Antibody Fv substitutions against a retrotransposon gag domain

The target is the retrotransposon gag domain-containing protein of Linum trigynum.

Target sequence: MLRGSVVFRGKEGECPRSHLRQFHELIDGIKINAVPVDAIQLRYFPFTLEGQAKEWLDTRPPGSITTFANLEDKFLTRYHPPSKTADL

Starting Fv, numbered sequentially along each chain: VH: QVQLVQSGAEVKKPGSSVKVSCKASGYTYTINWANWVRQAPGQGLEWMGWIDVNDGYAYYNPKFKGRVTITADKSTSTAYMELSSLRSEDTAVYYCARDGYYGGMAYWGQGTTVTVSS VL: DIVMTQSPDSLAVSLGERATINCRSSQSYNKILAPLLLEWYQQKPGQPPKLLIYKASNRASGVPDRFSGSGSGTDFTLTISSLQAEDVAVYYCFHNFISSSTFGGGTKVEIK

All structures and binding effects described here are predicted by computation rather than measured in a laboratory.

1. What does light-chain p.Leu37Val do to the starting design? Result: Predicted binding is about unchanged, and the starting design remains the current lead. Valine rests against target Tyr44 as leucine does, suggesting that a smaller hydrophobic side chain suffices.

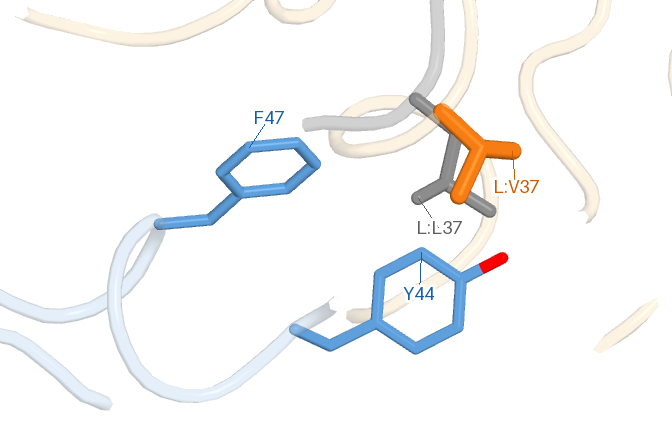
Light-chain p.Leu37Val is shown near target Tyr44 and Phe47, with the old side chain gray, the new one orange and target residues blue. Throughout, dashed lines are the polar contacts of just the one model drawn; the discussion ignores those that don't recur across predictions.

2. How does heavy-chain p.Trp33Tyr fare with light-chain p.Leu36Lys and p.Ile98Glu? Result: The variant is predicted to bind worse and cannot be placed reliably. In the current lead, Trp33 covers target Leu42, Arg43 and Pro46, while Ile98 nestles among target Ile32, Val35, Ile40, Arg43 and Tyr44. Burying glutamate in that largely hydrophobic patch may be costly.

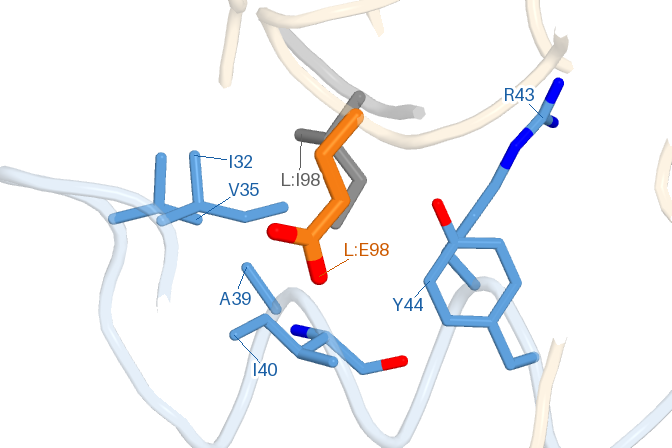
Light-chain p.Ile98Glu is overlaid on the earlier pose beside target Ile32, Val35 and Tyr44.

3. What follows from heavy-chain p.Ile31Glu with light-chain p.Leu37Pro and p.Ile98Gln? Result: The modelled interaction gets weaker, with no dependable bound structure. Polar side chains replace Ile98 and Ile31, which grazes target Pro46 and Leu57, and proline may distort CDR-L1. Any of these could be responsible.

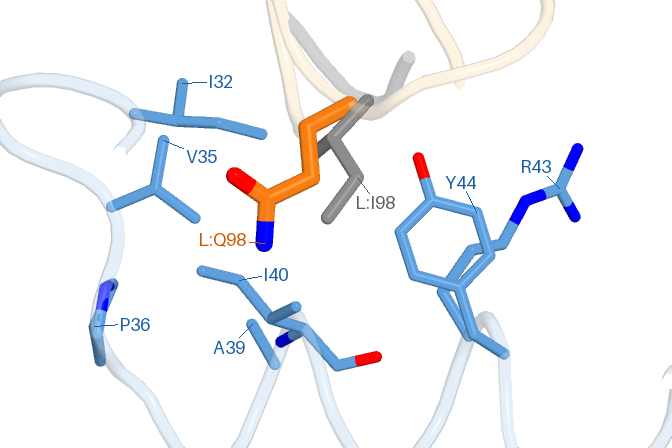
Light-chain p.Ile98Gln is overlaid on the earlier pose near target Val35, Ile40 and Tyr44.

4. What is the effect of light-chain p.Leu36Gly alone? Result: It is predicted to impair binding, and the binding geometry becomes uncertain. Leu36 only brushes target Phe47, so contacts explain little; glycine may loosen CDR-L1.

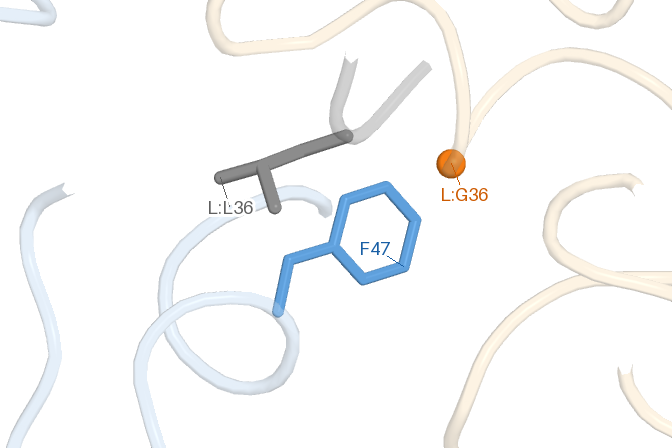
Light-chain p.Leu36Gly appears beside target Phe47.

5. How does heavy-chain p.Trp33Glu perform with light-chain p.Leu36Phe and p.Ser99Tyr? Result: It comes out behind in the prediction, without a reliable placement. Losing tryptophan's broad surface may hurt, as may fitting rings where Leu36 and Ser99 scarcely reach the target.

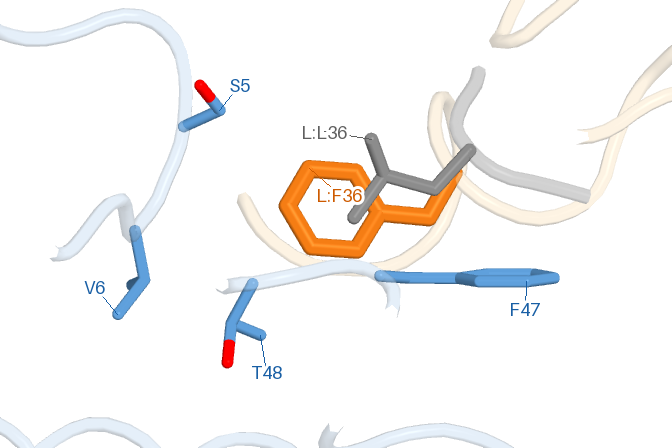
Light-chain p.Leu36Phe is shown with target Ser5, Val6, Phe47 and Thr48.

6. What happens with heavy-chain p.Tyr101His plus light-chain p.Asn30Asp and p.Lys55Leu? Result: The variant is inferior by the score, and its contacts are uncertain. In the current lead, Tyr101 lies against target Lys54, Glu55 and Asp58, and Asn30 grazes target Leu26. Lys55 hydrogen-bonds to the backbone of target Phe47, which leucine's side chain cannot do, so that loss is one possible cause.

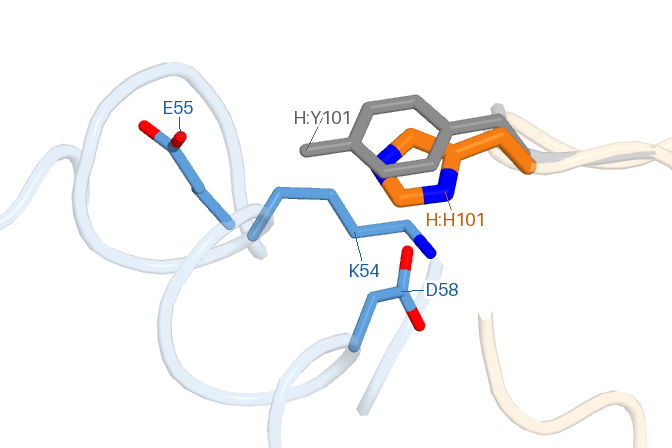
Heavy-chain p.Tyr101His is overlaid on the earlier pose beside target Lys54, Glu55 and Asp58.

7. How does light-chain p.Leu33Gln compare? Result: It is predicted to bind worse, and no trustworthy complex emerges. Leu33 in CDR-L1 leans on target Ile30, a hydrophobic partner that probably suits a polar amide poorly.

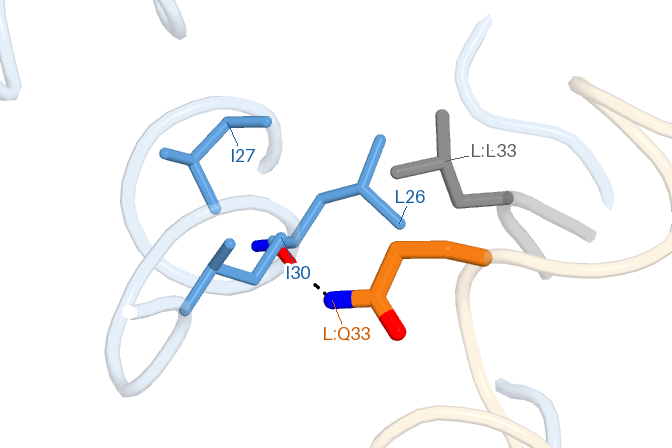
Light-chain p.Leu33Gln appears near target Leu26, Ile27 and Ile30.

8. What does heavy-chain p.Tyr101His do alone? Result: It is predicted to improve binding and becomes the current lead. In CDR-H3, histidine retains tyrosine's packing and backbone hydrogen bond to target Lys54, and adds a hydrogen bond to target Asp58, the likely source of the gain. This points to the light-chain substitutions as the trouble in variant 6.

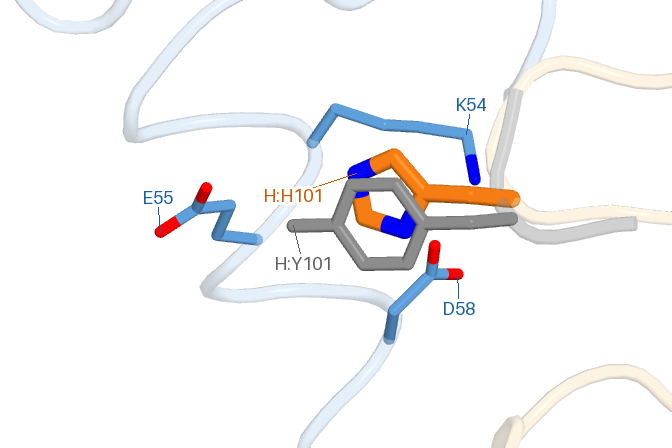
Heavy-chain p.Tyr101His is shown with target Lys54, Glu55 and Asp58.

9. What comes of heavy-chain p.Asp52Glu and p.Tyr59Phe with light-chain p.Leu37Tyr? Result: The modelled interaction gets weaker. Position 52 still lacks a stable contact, Phe59 keeps target Val35 and Ala39, and Tyr37 keeps target Tyr44. However, light-chain Leu33 loses target Ile30, perhaps because the bulkier Tyr37 shifts CDR-L1.

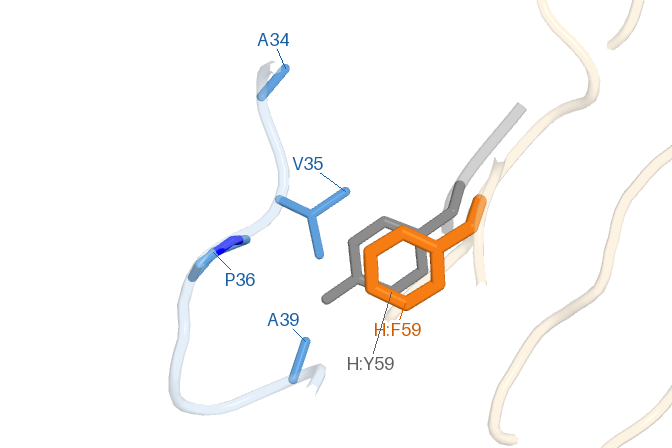
Heavy-chain p.Tyr59Phe appears beside target Val35, Pro36 and Ala39.

10. How does heavy-chain p.Asp55Gly fare with light-chain p.Ile98Val and p.Ser100Leu? Result: The variant comes out far ahead in the prediction and becomes the current lead. Leu100 in CDR-L3 presses against target Ile32, which serine hardly reaches, plausibly extending the hydrophobic interface. Val98 gives up target Ile40 and Arg43 but makes a backbone hydrogen bond to target Tyr44. Gly55, like aspartate, only skims target Thr66. The gain cannot be assigned to one substitution.

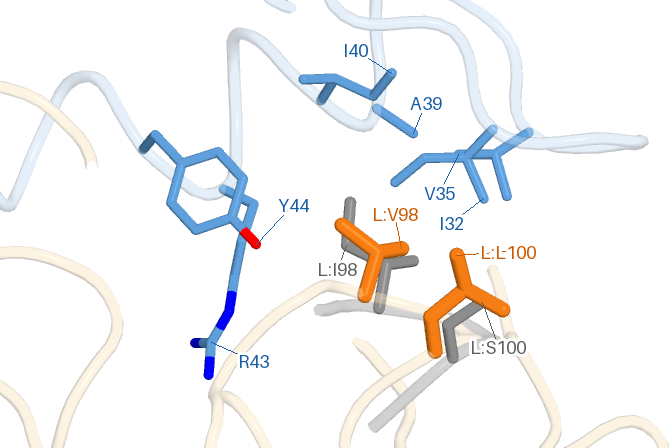
Light-chain p.Ile98Val and p.Ser100Leu are shown near target Ile32, Val35 and Tyr44.

11. What about heavy-chain p.Asp52Leu and p.Gly55Lys with light-chain p.Phe97Val? Result: The prediction is roughly level, so the current lead stays. Leu52 and Lys55 settle against target Thr66, while Val97 largely surrenders phenylalanine's contact with target Ile30 and Ile32. Gains and losses may cancel.

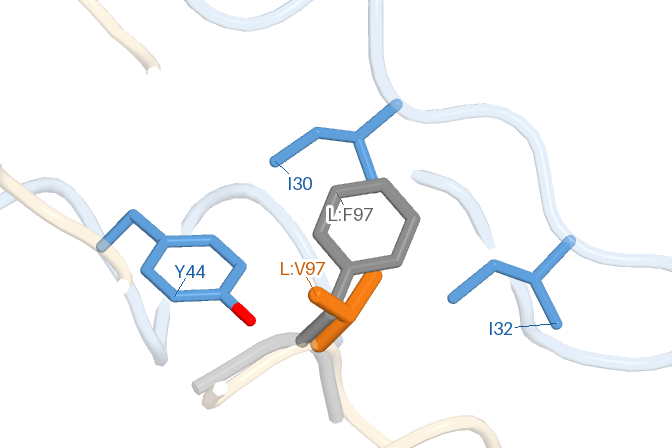
Light-chain p.Phe97Val appears with target Ile30, Ile32 and Tyr44.

12. What follows from heavy-chain p.His101Tyr with light-chain p.Leu33Val and p.Asn96Ile? Result: The variant is predicted to bind far worse, with no reliable bound arrangement. It undoes the favorable histidine, shortens the side chain meeting target Leu26 and Ile30, and removes the Asn96 amide that hydrogen-bonds to target Arg43. All three may contribute.

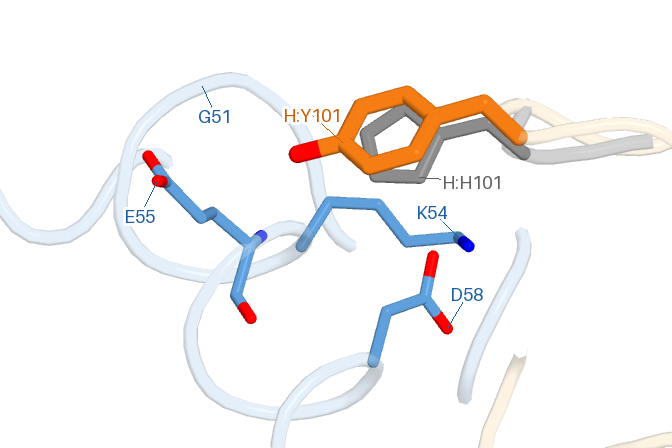
Heavy-chain p.His101Tyr is shown near target Lys54, Glu55 and Asp58.

13. How do heavy-chain p.Gly55Leu and p.Tyr59Arg perform with light-chain p.Ile32Glu? Result: The modelled interaction gets much weaker. Leu55 reaches target Thr66, but Arg59 loses tyrosine's packing against target Val35, Pro36 and Ala39. Glu32 retains target Leu2 while losing target Arg3, Gly4 and Leu26. Both binder positions appear ill suited to charge.

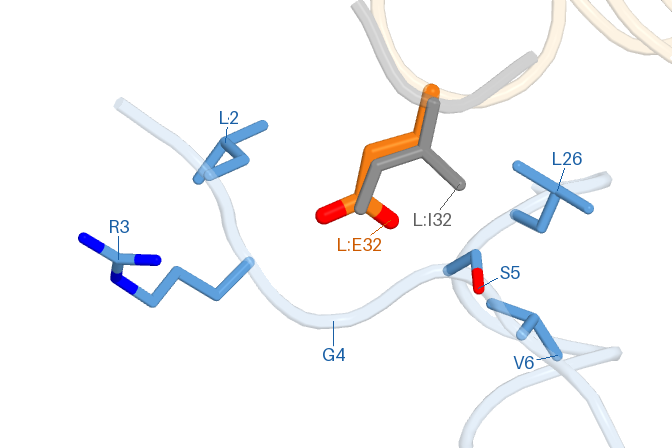
Light-chain p.Ile32Glu appears beside target Leu2, Arg3, Gly4 and Leu26.

14. What happens with heavy-chain p.Tyr29Asp and p.Tyr59Phe plus light-chain p.Leu100Val? Result: The variant is inferior by the score. Asp29 puts negative charge beside target Asp58, where tyrosine otherwise rests, and probably repels it. Phe59 also loses target Pro36, and the shorter Val100 no longer holds target Ile32.

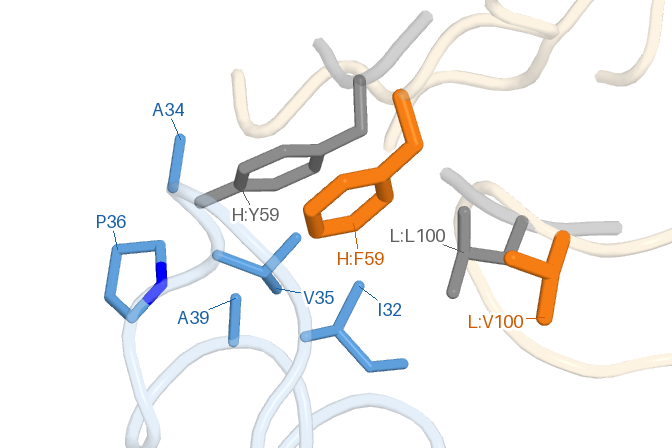
Heavy-chain p.Tyr59Phe and light-chain p.Leu100Val are shown with target Ile32, Val35, Pro36 and Ala39.

15. What does the reversion heavy-chain p.Gly55Asp do alone? Result: It is predicted to impair binding, suggesting that glycine contributes to the gain in variant 10. Aspartate makes fuller contact with target Thr66, yet the backbone hydrogen bond between heavy-chain Thr30 and target Asp58 disappears. Variant 11 loses that bond without a net penalty, so the contacts do not fully explain this outcome.

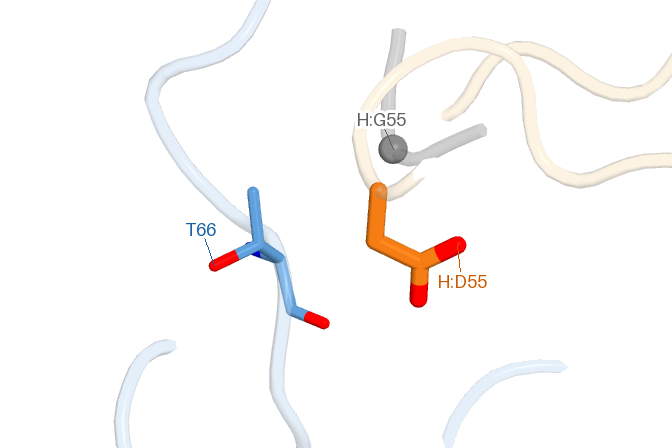
Heavy-chain p.Gly55Asp appears next to target Thr66.

16. How does heavy-chain p.Tyr102Phe fare with light-chain p.Phe97Leu and p.Val98Ile? Result: The variant is predicted to bind better and becomes the current lead. Ile98 regains target Ile40 and Arg43, Leu97 keeps target Ile30 and Ile32, and position 102 remains peripheral, near target Lys54. Light-chain Tyr29 also picks up target Ile30. Fuller hydrophobic packing is a plausible cause, though no substitution is isolated.

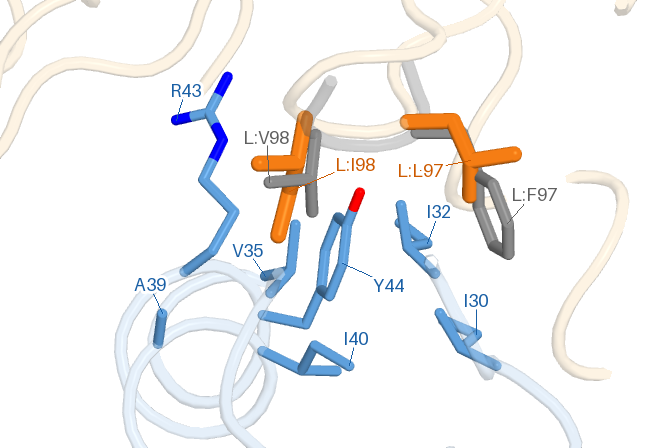
Light-chain p.Val98Ile and p.Phe97Leu are shown among target Ile30, Ile32, Ile40, Arg43 and Tyr44.

17. What comes of heavy-chain p.Trp33Phe and p.Asp52Tyr with light-chain p.Leu100Ser? Result: The variant comes out behind in the prediction. Phe33 keeps target Leu42 and Arg43, and Tyr52 adds packing against target Leu42 and Thr66 plus a hydrogen bond to the backbone of target Ile65. Ser100 all but releases target Ile32, and that loss or the smaller ring at position 33 may outweigh the additions.

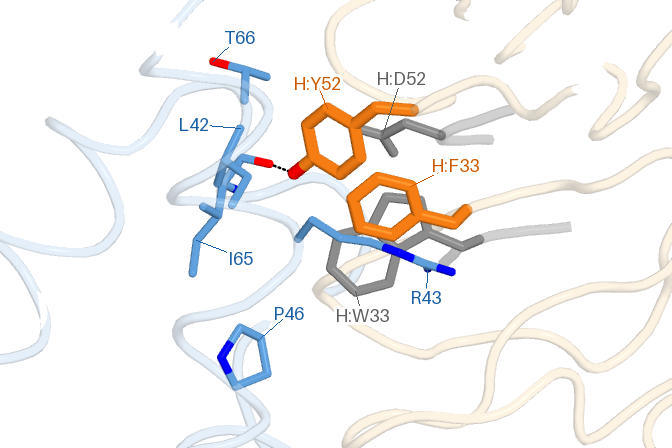
Heavy-chain p.Trp33Phe and p.Asp52Tyr appear with target Leu42, Arg43, Ile65 and Thr66.

Variant 16 is the best overall, with a confidently modelled interface and far better predicted binding than the start. It carries heavy-chain p.Asp55Gly, p.Tyr101His and p.Tyr102Phe, and light-chain p.Phe97Leu and p.Ser100Leu.

Final Fv: VH: QVQLVQSGAEVKKPGSSVKVSCKASGYTYTINWANWVRQAPGQGLEWMGWIDVNGGYAYYNPKFKGRVTITADKSTSTAYMELSSLRSEDTAVYYCARDGHFGGMAYWGQGTTVTVSS VL: DIVMTQSPDSLAVSLGERATINCRSSQSYNKILAPLLLEWYQQKPGQPPKLLIYKASNRASGVPDRFSGSGSGTDFTLTISSLQAEDVAVYYCFHNLISLSTFGGGTKVEIK

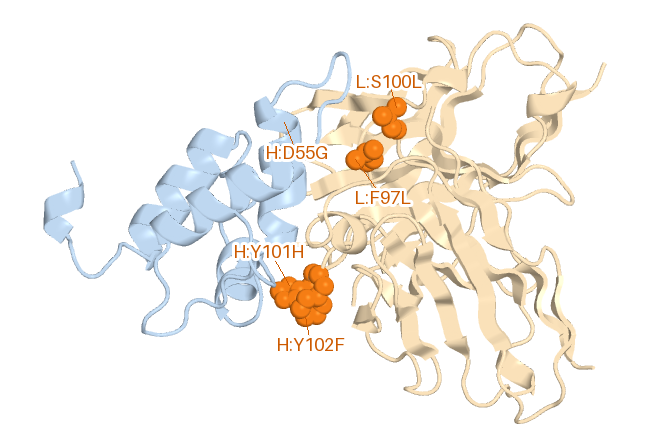
The final complex shows the target in pale blue and the binder in pale orange, with side chains that differ from the start as orange spheres.

On the light chain, the predictions favor hydrophobic coverage. Leu97, Ile98 and Leu100 cover the target patch around Ile30, Ile32, Val35 and Tyr44, while light-chain Ile32 and Leu33 meet target Leu26 and its surroundings. Light-chain Lys55 and Asn96 supply polar side chains for hydrogen bonds to the target's Phe47 backbone and Arg43, respectively.

On the heavy chain, they favor His101 as a hydrogen-bonding partner for target Asp58, and glycine over aspartate at position 55. The best model surrounds target Arg43 with the rings of heavy-chain Trp33 and Trp50 and a salt bridge from heavy-chain Asp99, although the last two positions are never varied. Heavy-chain Tyr59 lays another ring across target Val35, Pro36 and Ala39.

The predictions argue against glutamine at light-chain 33 and glycine at light-chain 36. Less certainly, because the evidence comes from combined substitutions, they disfavor charged or polar residues at light-chain 32 and 98, shorter side chains at light-chain 100, and, on the heavy chain, replacing Trp33 or Tyr59 or placing an acid beside target Asp58.